Two Helices and a Loop against a C-GCAxxG-C-C Family Protein

At the centre of this binding site, a phenylalanine offers its aromatic ring to a partner. Around it the surface changes character: there are positively charged side chains, a cysteine and asparagine pair, and a loop running through a proline and a lysine. The target is a C-GCAxxG-C-C family protein from an unclassified Adlercreutzia, and the binder is a minibinder of 75 residues. Structures and outcomes alike are computed, not measured, and the binding effects described here, however plausible, remain predictions.

Target sequence: MGKDKKTKKGQKDMSCEAAPKNCVQFMLMRYRGEVGLKPKQAMRLGEPLGHGMAHGGTCGALIAALMLTGLAGRADATEPMVHAFQRELGFLTCSDLMRHHVSCNACIKKGCALVDEVLEG

Starting binder sequence: SVSDFVAAYRTLRALNAAPGFIAKLIRQEVEEFRRNPSSPEDRRKLYDVLKDFAETFPEADDPNSIYVREAAKSF

The two are predicted to dock like this:
Amino acid sequence: MGKDKKTKKGQKDMSCEAAPKNCVQFMLMRYRGEVGLKPKQAMRLGEPLGHGMAHGGTCGALIAALMLTGLAGRADATEPMVHAFQRELGFLTCSDLMRHHVSCNACIKKGCALVDEVLEG
Amino acid sequence: SVSDFVAAYRTLRALNAAPGFIAKLIRQEVEEFRRNPSSPEDRRKLYDVLKDFAETFPEADDPNSIYVREAAKSF
Repeated sequence: MGKDKKTKKGQKDMSCEAAPKNCVQFMLMRYRGEVGLKPKQAMRLGEPLGHGMAHGGTCGALIAALMLTGLAGRADATEPMVHAFQRELGFLTCSDLMRHHVSCNACIKKGCALVDEVLEG
Repeated sequence: SVSDFVAAYRTLRALNAAPGFIAKLIRQEVEEFRRNPSSPEDRRKLYDVLKDFAETFPEADDPNSIYVREAAKSF
């Protein structure tokens, strides 16, 4: 029976004030334990990357999947991941995905499935 | 699919995602359902999500949260 490391640091838990506000934050928070990412790191890294890096660029779900791939030490999976995302969803950017009615949930689901494959292999 | 979204909604709630972000995702699903109605069962599942959101976040005032709470009344 191992001792967990949930000892309070003598101040209010920052996770109570930090709630995922975009796809990147959500996916990083979902997988943080598997890649050794602290909640505060996940929230801070993801904050500026939502909405296609604030201007409708690369989908946040794909950004998060790539970040998790890198954190897992699997950069070798980068191109296959991008290609699989594009092949199934048709586009890579928030602007194009939204214009073609591909939901954020569909993007998150695919991004998570791709991360699951990387983490299993 | 609507069933996949219901599961995603539960995860969003478990991670305490911001109501505005949750509402944005719900709105996209409602708008897609209205364009392409799939089944009465899917409608019921979406209604359950809309109702749960409205009961959980009655004071969220971003445009998407307002949309979702209004949709909950008529869906």

The central phenylalanine is the target's Phe26. In the starting design, the binder's first helix covers it with Thr11, Leu12 and Leu15, and the second helix adds Phe21, which also reaches the target's Lys21, Asn22 and Cys23. Leu15 extends to the target's Arg30. At one end of the first helix, Asp4 forms a salt bridge with the target's Lys109, beside Phe5 on the target's Asn105. In the loop joining the helices, Ala18 pairs backbone to backbone with the target's Pro20. Further along the second helix, Leu25 and Gln28 meet the target's Cys104, and Arg35 meets its His101. Each variant below is compared with the reference, the best design so far.

1. The first variant has leucine in place of Phe5, on the first helix, where the phenylalanine lies against the target's Asn105. Swap in this leucine and the binder is predicted to end up stronger, by a plain margin; the edit is carried forward. Leu5 still rests on Asn105, which Asp4 now contacts too, while Ala17 reaches Pro20 and the backbone of Leu25 hydrogen-bonds to Asn105. The smaller side chain may let its neighbours settle closer, though this is only an inference.

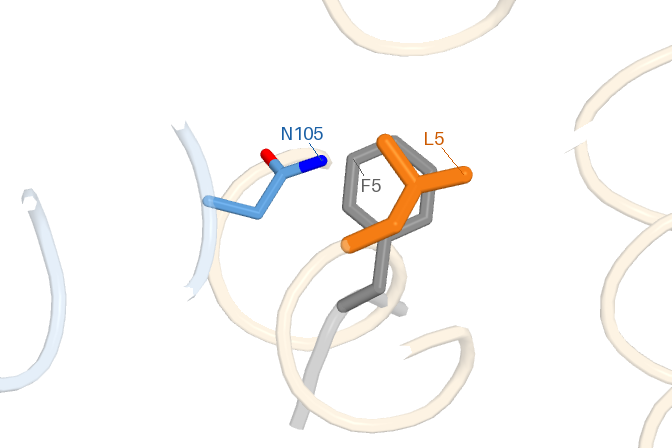
Leucine in place of Phe5 near the target's Asn105, with the old side chain in gray, the new one in orange and the target's residue in blue. Here and below, any dashes link polar atoms that lie close in one sampled model; the description keeps to bonds found in a majority of the models.

2. The next variant has glutamate in place of Thr11, in the middle of the first helix, where the threonine touches the target's Phe26 and Arg30. The modelled grip of this variant on the target plainly tightens, and Glu11 joins the reference. It keeps both contacts and adds a salt bridge to Arg30. Opposite charges attract, which probably outweighs the contacts lost elsewhere: Asp4 and Leu5 with Asn105, and Leu15 with Arg30.

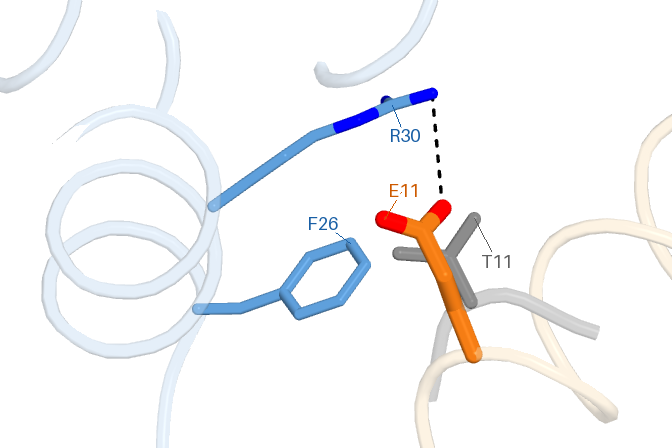
Glutamate in place of Thr11, beside the target's Phe26 and Arg30.

3. Here serine stands in place of Ala18, in the loop between the helices. The alanine touches the target's Lys21, and its backbone hydrogen-bonds to that of Pro20. For the binder carrying Ser18, the association with the target is predicted to be about on par with the reference, which stays as it was. The old contacts persist, and the serine side chain adds a hydrogen bond to the backbone of Pro20. Perhaps the gain is small because a polar hydroxyl must give up water to make that bond.

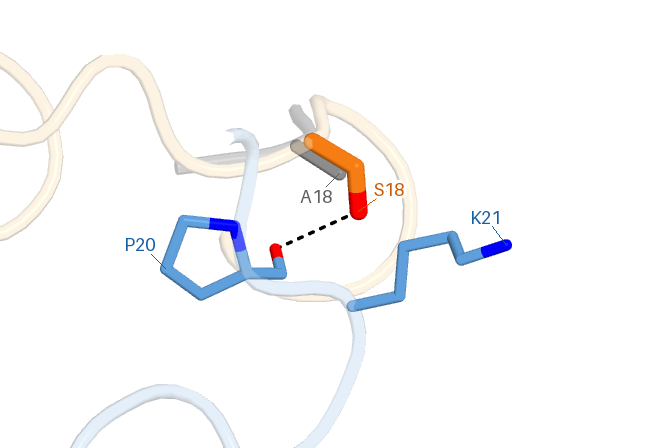
Serine in place of Ala18, beside the target's Pro20 and Lys21.

4. This variant has phenylalanine in place of Glu11, the residue that touches the target's Phe26 and Arg30 and holds Arg30 in a salt bridge. If the edit goes ahead, the reference is predicted to be much the better binder of the target, so Glu11 stays. The model gives no trustworthy placement for the variant, so its contacts cannot be read. One likely cost is the lost negative charge, since a phenylalanine cannot form a salt bridge with Arg30.

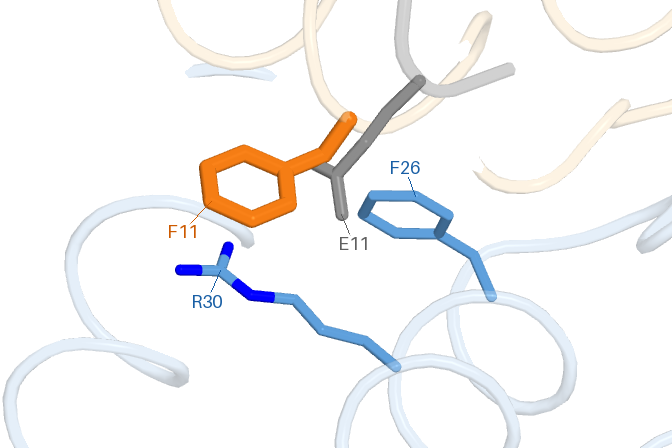
Phenylalanine in place of Glu11, beside the target's Phe26 and Arg30.

5. Two edits come together: methionine in place of Leu15, at the end of the first helix, and leucine in place of Asn16, where the loop begins. Leu15 lies on the target's Pro20 and Phe26; Asn16 only grazes Ser15 and Ala19. Swap in the pair and the binder is expected to end up far weaker; neither edit is kept. Met15 contacts Phe26, Met29 and Arg30, while Leu16 still just brushes Ala19. These contacts do not explain so large a loss, and the pairing leaves open which edit is responsible.

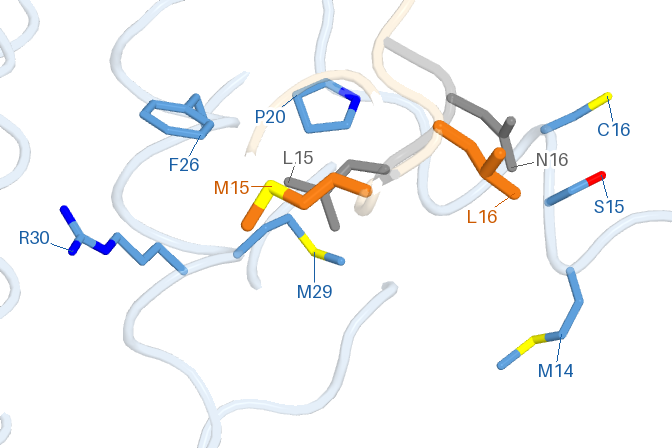
Methionine in place of Leu15 and leucine in place of Asn16, near the target's Ser15, Pro20, Phe26, Met29 and Arg30.

6. Arginine now takes the place of Ala17, a loop residue whose small side chain sits against the target's Pro20. The predicted grip of this variant on the target loosens greatly, and the reference keeps its alanine. No reliable pose emerges, so there are no new contacts to describe. A long, charged side chain is probably hard to fit where a single methyl group had met a proline.

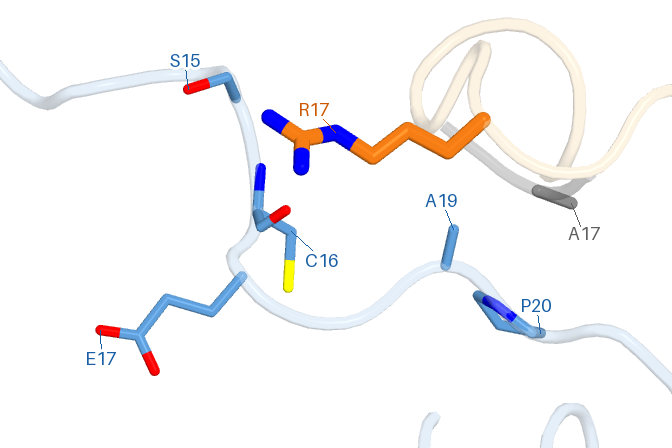
Arginine in place of Ala17, laid onto the earlier design's pose near the target's Ala19 and Pro20.

7. The edit here is valine in place of Leu25, on the second helix, where the leucine rests on the target's Cys104. For the binder carrying Val25, the association with the target is predicted to be disfavored relative to the reference, plainly though not drastically. Leu25 is retained. The valine does little more than graze Asn105, and the contact with Cys104 is gone. Its shorter side chain probably does not extend far enough to replace the leucine.

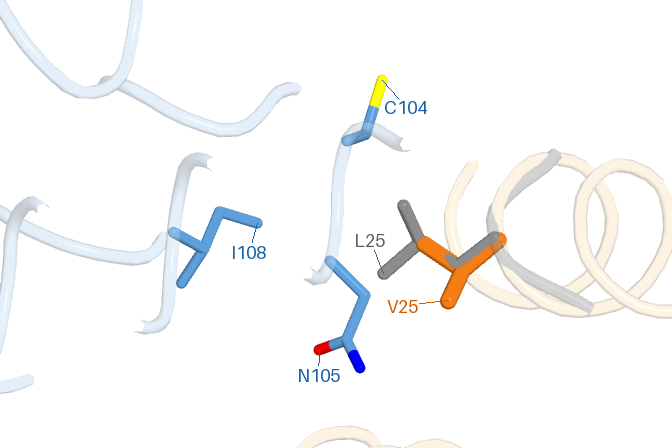
Valine in place of Leu25, near the target's Cys104, Asn105 and Ile108.

8. This variant carries tryptophan in place of Glu29, one helical turn beyond Leu25. In the reference, the glutamate makes only slight contact with the target's Ser103. Should the edit go ahead, the reference is predicted to be by far the better binder, and it stands unchanged. The model does not settle on a dependable pose for the variant. Tryptophan is much larger and less polar than glutamate, and it may be poorly suited to a place beside a small polar serine.

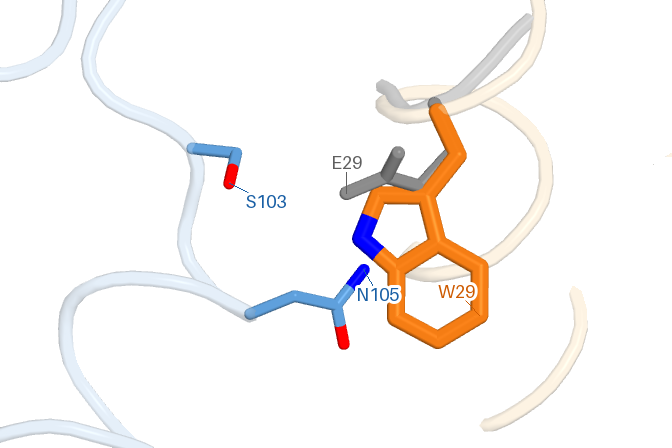
Tryptophan in place of Glu29, near the target's Ser103 and Asn105.

9. Lysine replaces Arg10, a first-helix residue with no steady contact to the target. Swap it in and the binder is predicted to end up holding the target about as well as the reference does, and the reference is left as it was. Lys10 makes no steady contact either. Both side chains are long and positively charged, so little changes in a place where the target is not engaged.

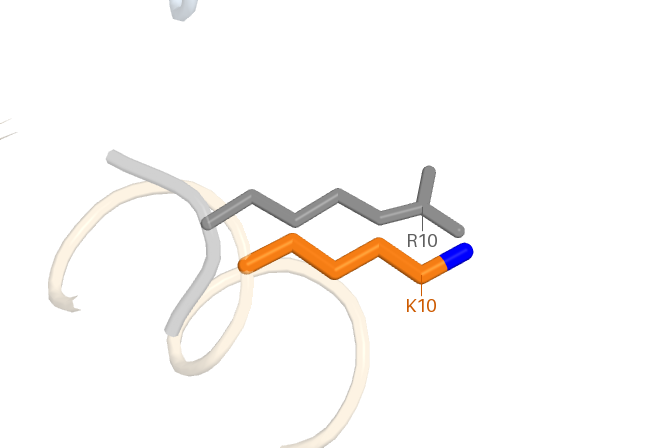
Lysine in place of Arg10, with no target residue close enough to be drawn.

10. Two edits arrive together again, both to leucine: one in place of Asp4, the other in place of Gln28. Asp4 touches the target's Lys109 and forms a salt bridge with it. Gln28 touches Ser103 and Cys104, and its side chain hydrogen-bonds to the backbone of Cys104. The computed grip of the double variant on the target loosens greatly; both original residues remain. With no trustworthy pose, the new contacts are unknown. Leucine can supply neither the charge nor the hydrogen bond, but the two losses cannot be weighed separately.

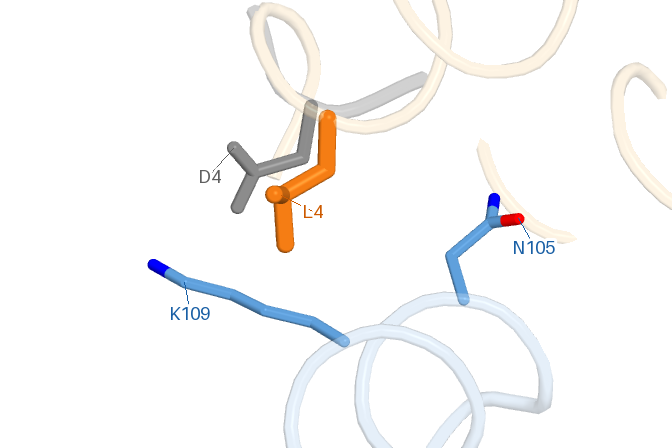
Leucine in place of Asp4, near the target's Asn105 and Lys109.

11. This variant has leucine in place of Ala8, on the first helix, where the alanine just brushes the target's Asn105. For the binder carrying Leu8, the association with the target is predicted to be strongly favored over the reference, and the edit is carried forward. Leu8 reaches Phe26, Asn105 and Ile108. Asp4 and Leu5 also touch Asn105 again, and Leu15 touches Arg30, although Gln28 loses Ser103. The likeliest reason is size: a larger nonpolar side chain can cover Phe26 and Ile108, which the alanine does not reach.

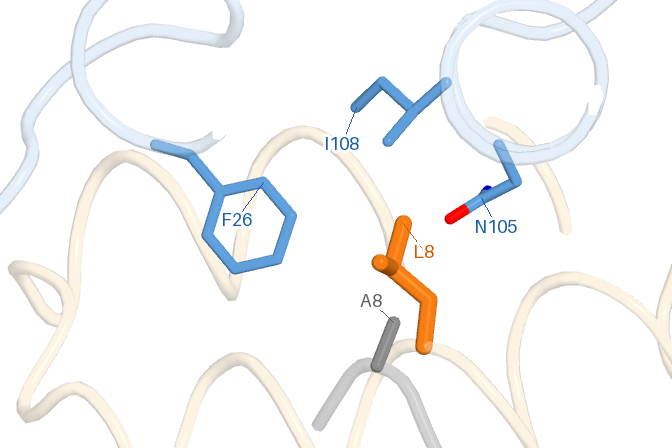
Leucine in place of Ala8, near the target's Phe26, Asn105 and Ile108.

12. Phenylalanine now stands in place of Leu5, which lies against the target's Asn105. If this edit goes ahead, the reference is predicted to be much the better binder of the target, so Leu5 is kept. Phe5 still touches Asn105, and Gln28 regains Ser103. However, Asp4 loses Asn105, Leu15 loses Arg30, and Lys24 loses a hydrogen bond to His51. This reverses the first edit in a changed setting, and leucine is again preferred; the bulkier ring may crowd its neighbours.

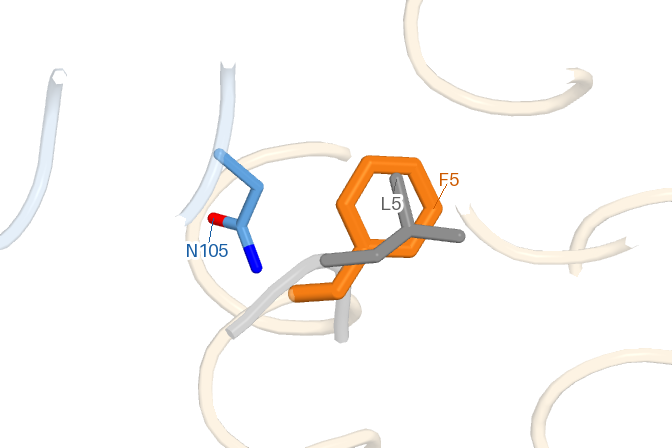
Phenylalanine in place of Leu5, near the target's Asn105.

13. Another pair follows: tyrosine in place of Leu15, which touches the target's Phe26 and Arg30, and asparagine in place of Glu32, a second-helix residue that barely meets His101. Swap in both and the binder is predicted to end up plainly stronger; both edits enter the reference. Tyr15 contacts Phe26, Met29 and Arg30, and the Asn32 side chain hydrogen-bonds to the backbone of His101. Arg35 gains a hydrogen bond to His101 and Gln28 regains Ser103, while Leu25 loses Ile108. Tyrosine's larger aromatic side chain probably helps it span more of the surface, but the benefit cannot be divided between the edits.

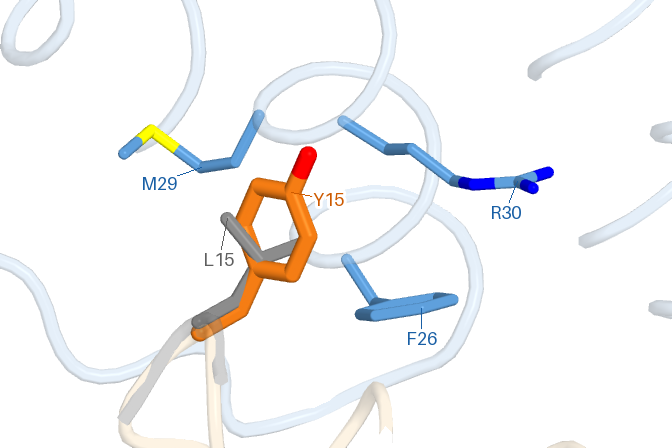
Tyrosine in place of Leu15, near the target's Phe26, Met29 and Arg30.

14. Serine takes the place of Asn32, whose side chain hydrogen-bonds to the backbone of the target's His101. The modelled grip of this variant loosens, by a plain margin, and the asparagine remains in the reference. Ser32 has no steady contact with the target. Hydrogen bonds from Arg35 to His101 and from the backbone of Leu25 to Asn105 also disappear, as does the contact of Asp4 with Asn105. Serine is polar too, but it is shorter, and probably fails to reach.

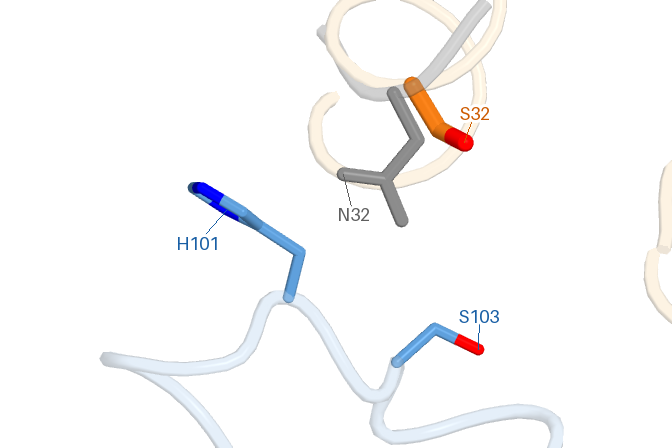
Serine in place of Asn32, near the target's His101 and Ser103.

15. Here glutamine replaces Phe21, near the start of the second helix. The phenylalanine touches the target's Lys21, Asn22, Cys23 and Phe26. For the binder carrying Gln21, the association with the target is predicted to be strongly disfavored relative to the reference, which keeps Phe21. No dependable pose is found, so the new contacts stay unknown. A polar, non-aromatic side chain is likely a poor substitute for a ring that lies partly against another ring.

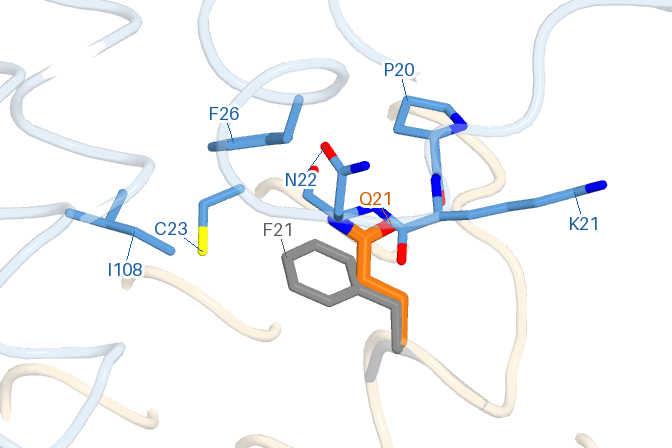
Glutamine in place of Phe21, laid onto the earlier design's pose near the target's Lys21, Asn22, Cys23 and Phe26.

16. The edit is proline in place of Leu12, a first-helix residue that rests on the target's Phe26. If it goes ahead, the reference is predicted to be far the better binder of the target, and Leu12 stays. The model offers no pose that can be trusted. Proline tends to disrupt helices, so the damage may extend beyond the contact with Phe26 to the helix that carries it.

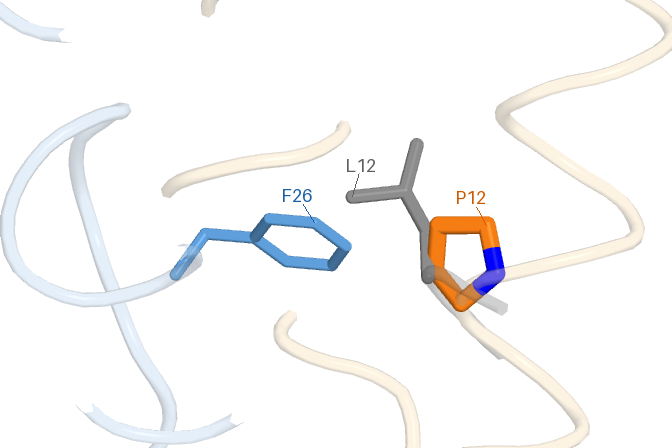
Proline in place of Leu12, near the target's Phe26.

17. Valine now replaces Glu29. In the present reference this glutamate hydrogen-bonds to the target's Ser103 and Asn105. Swap in the valine and the binder is expected to end up plainly weaker; the reference does not change. Val29 only skims Asn105, and Asp4 loses its own contact there. A nonpolar side chain cannot make the hydrogen bonds that the glutamate made, which probably accounts for at least part of the loss.

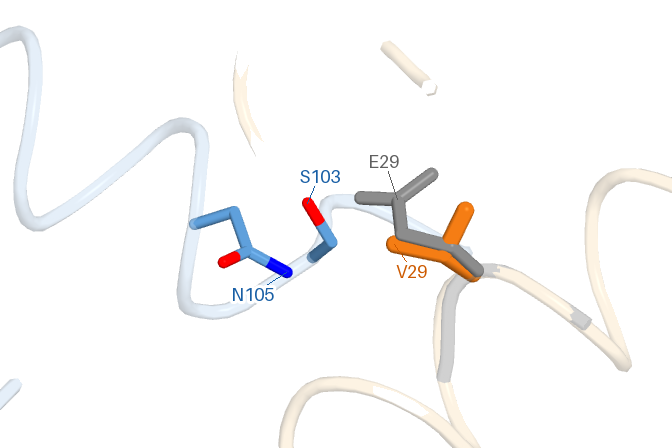
Valine in place of Glu29, near the target's Ser103 and Asn105.

18. Threonine is placed at position 21, in place of the phenylalanine that touches the target's Lys21, Asn22, Cys23 and Phe26. The predicted grip of this variant on the target loosens greatly, and Phe21 is retained. Thr21 still touches Lys21 and Asn22, and its side chain hydrogen-bonds to the backbone of Pro20 and Lys21. Leu25 gains Ile108, but Gln28 loses Ser103. The new hydrogen bonds evidently do not make up for the missing contacts with Cys23 and Phe26, probably because threonine is too small to cover them.

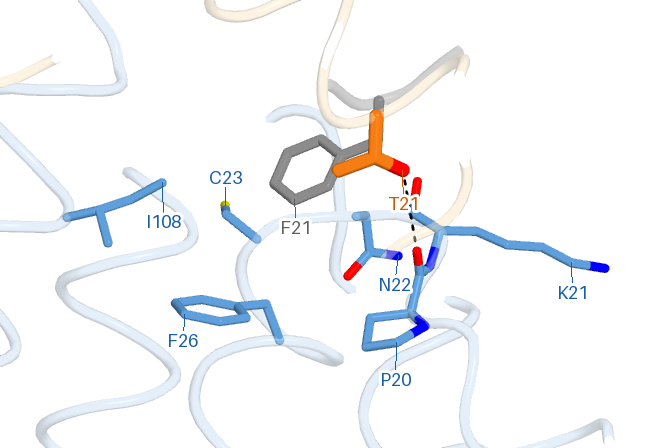
Threonine in place of Phe21, near the target's Pro20, Lys21, Asn22, Cys23 and Phe26.

19. This variant has glutamate in place of Leu25, whose side chain lies on the target's Cys104 while its backbone hydrogen-bonds to Asn105. For the binder carrying Glu25, the association with the target is predicted to be heavily disfavored relative to the reference, which stands. The variant has no reliable pose. Placing a charge where a nonpolar side chain had met Cys104 is the likely fault.

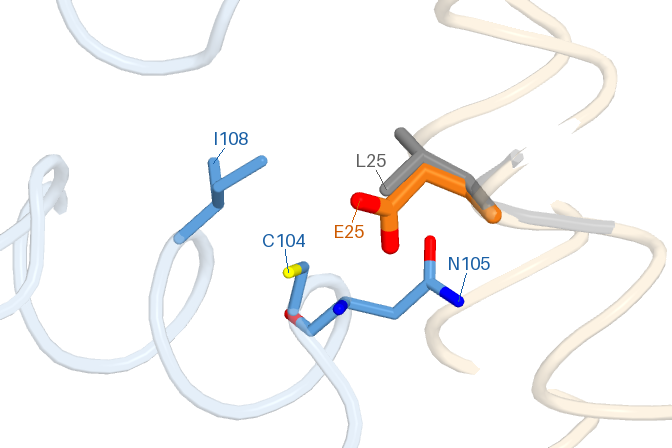
Glutamate in place of Leu25, laid onto the earlier design's pose near the target's Cys104, Asn105 and Ile108.

The best design overall is therefore the one reached with Tyr15 and Asn32. It differs from the start by five edits, Leu5, Leu8, Glu11, Tyr15 and Asn32, and is predicted to bind far more strongly than the starting design.

Final binder sequence: SVSDLVALYRELRAYNAAPGFIAKLIRQEVENFRRNPSSPEDRRKLYDVLKDFAETFPEADDPNSIYVREAAKSF

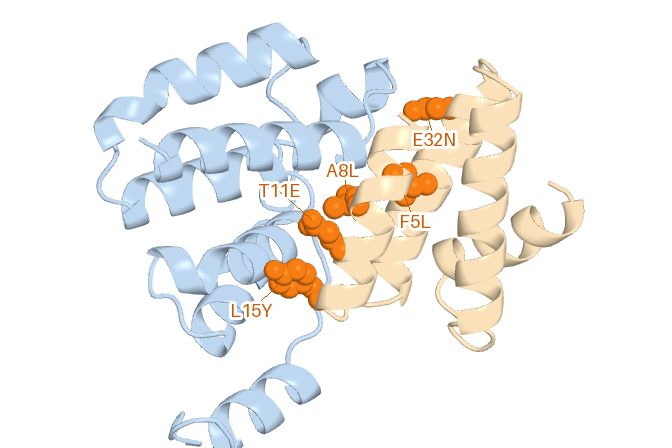
The whole final complex, with the target in pale blue, the binder in pale orange and the side chains that differ from the start as orange spheres.

What this target wants from a binder, as far as these predictions go, is a nonpolar core with polar partners placed around it. The core gathers on the target's Phe26. The predictions favor leucine at binder position 8, where alanine is too small to reach, and phenylalanine at 21, where neither glutamine nor threonine serves. Leucine is also favored at 12, where a proline is best avoided, and at 25, against Cys104, where valine costs something and glutamate much more. At position 5, leucine is preferred to phenylalanine in both settings tried.

Around this core, charge and hydrogen bonding matter. Glutamate at 11 suits the target's Arg30 better than threonine or phenylalanine does. Glutamate at 29 is favored over valine and, by more, over tryptophan. Asparagine at 32 is preferred to serine; its advantage over the original glutamate was seen only together with Tyr15, so the credit for either remains shared. Asp4 and Gln28 appear worth keeping for their polar contacts with Lys109 and Cys104, but they were replaced only as a pair. The loss seen with Met15 and Leu16 is likewise unassigned.

In the loop, the predictions favor a small residue at 17 and warn against arginine there, while alanine and serine serve about equally at 18. At position 10, away from the target, arginine and lysine are interchangeable. The broad lesson is to match size and polarity to each patch: nonpolar bulk over Phe26, negative charge beside Arg30, and hydrogen-bonding side chains along the stretch from His101 to Asn105.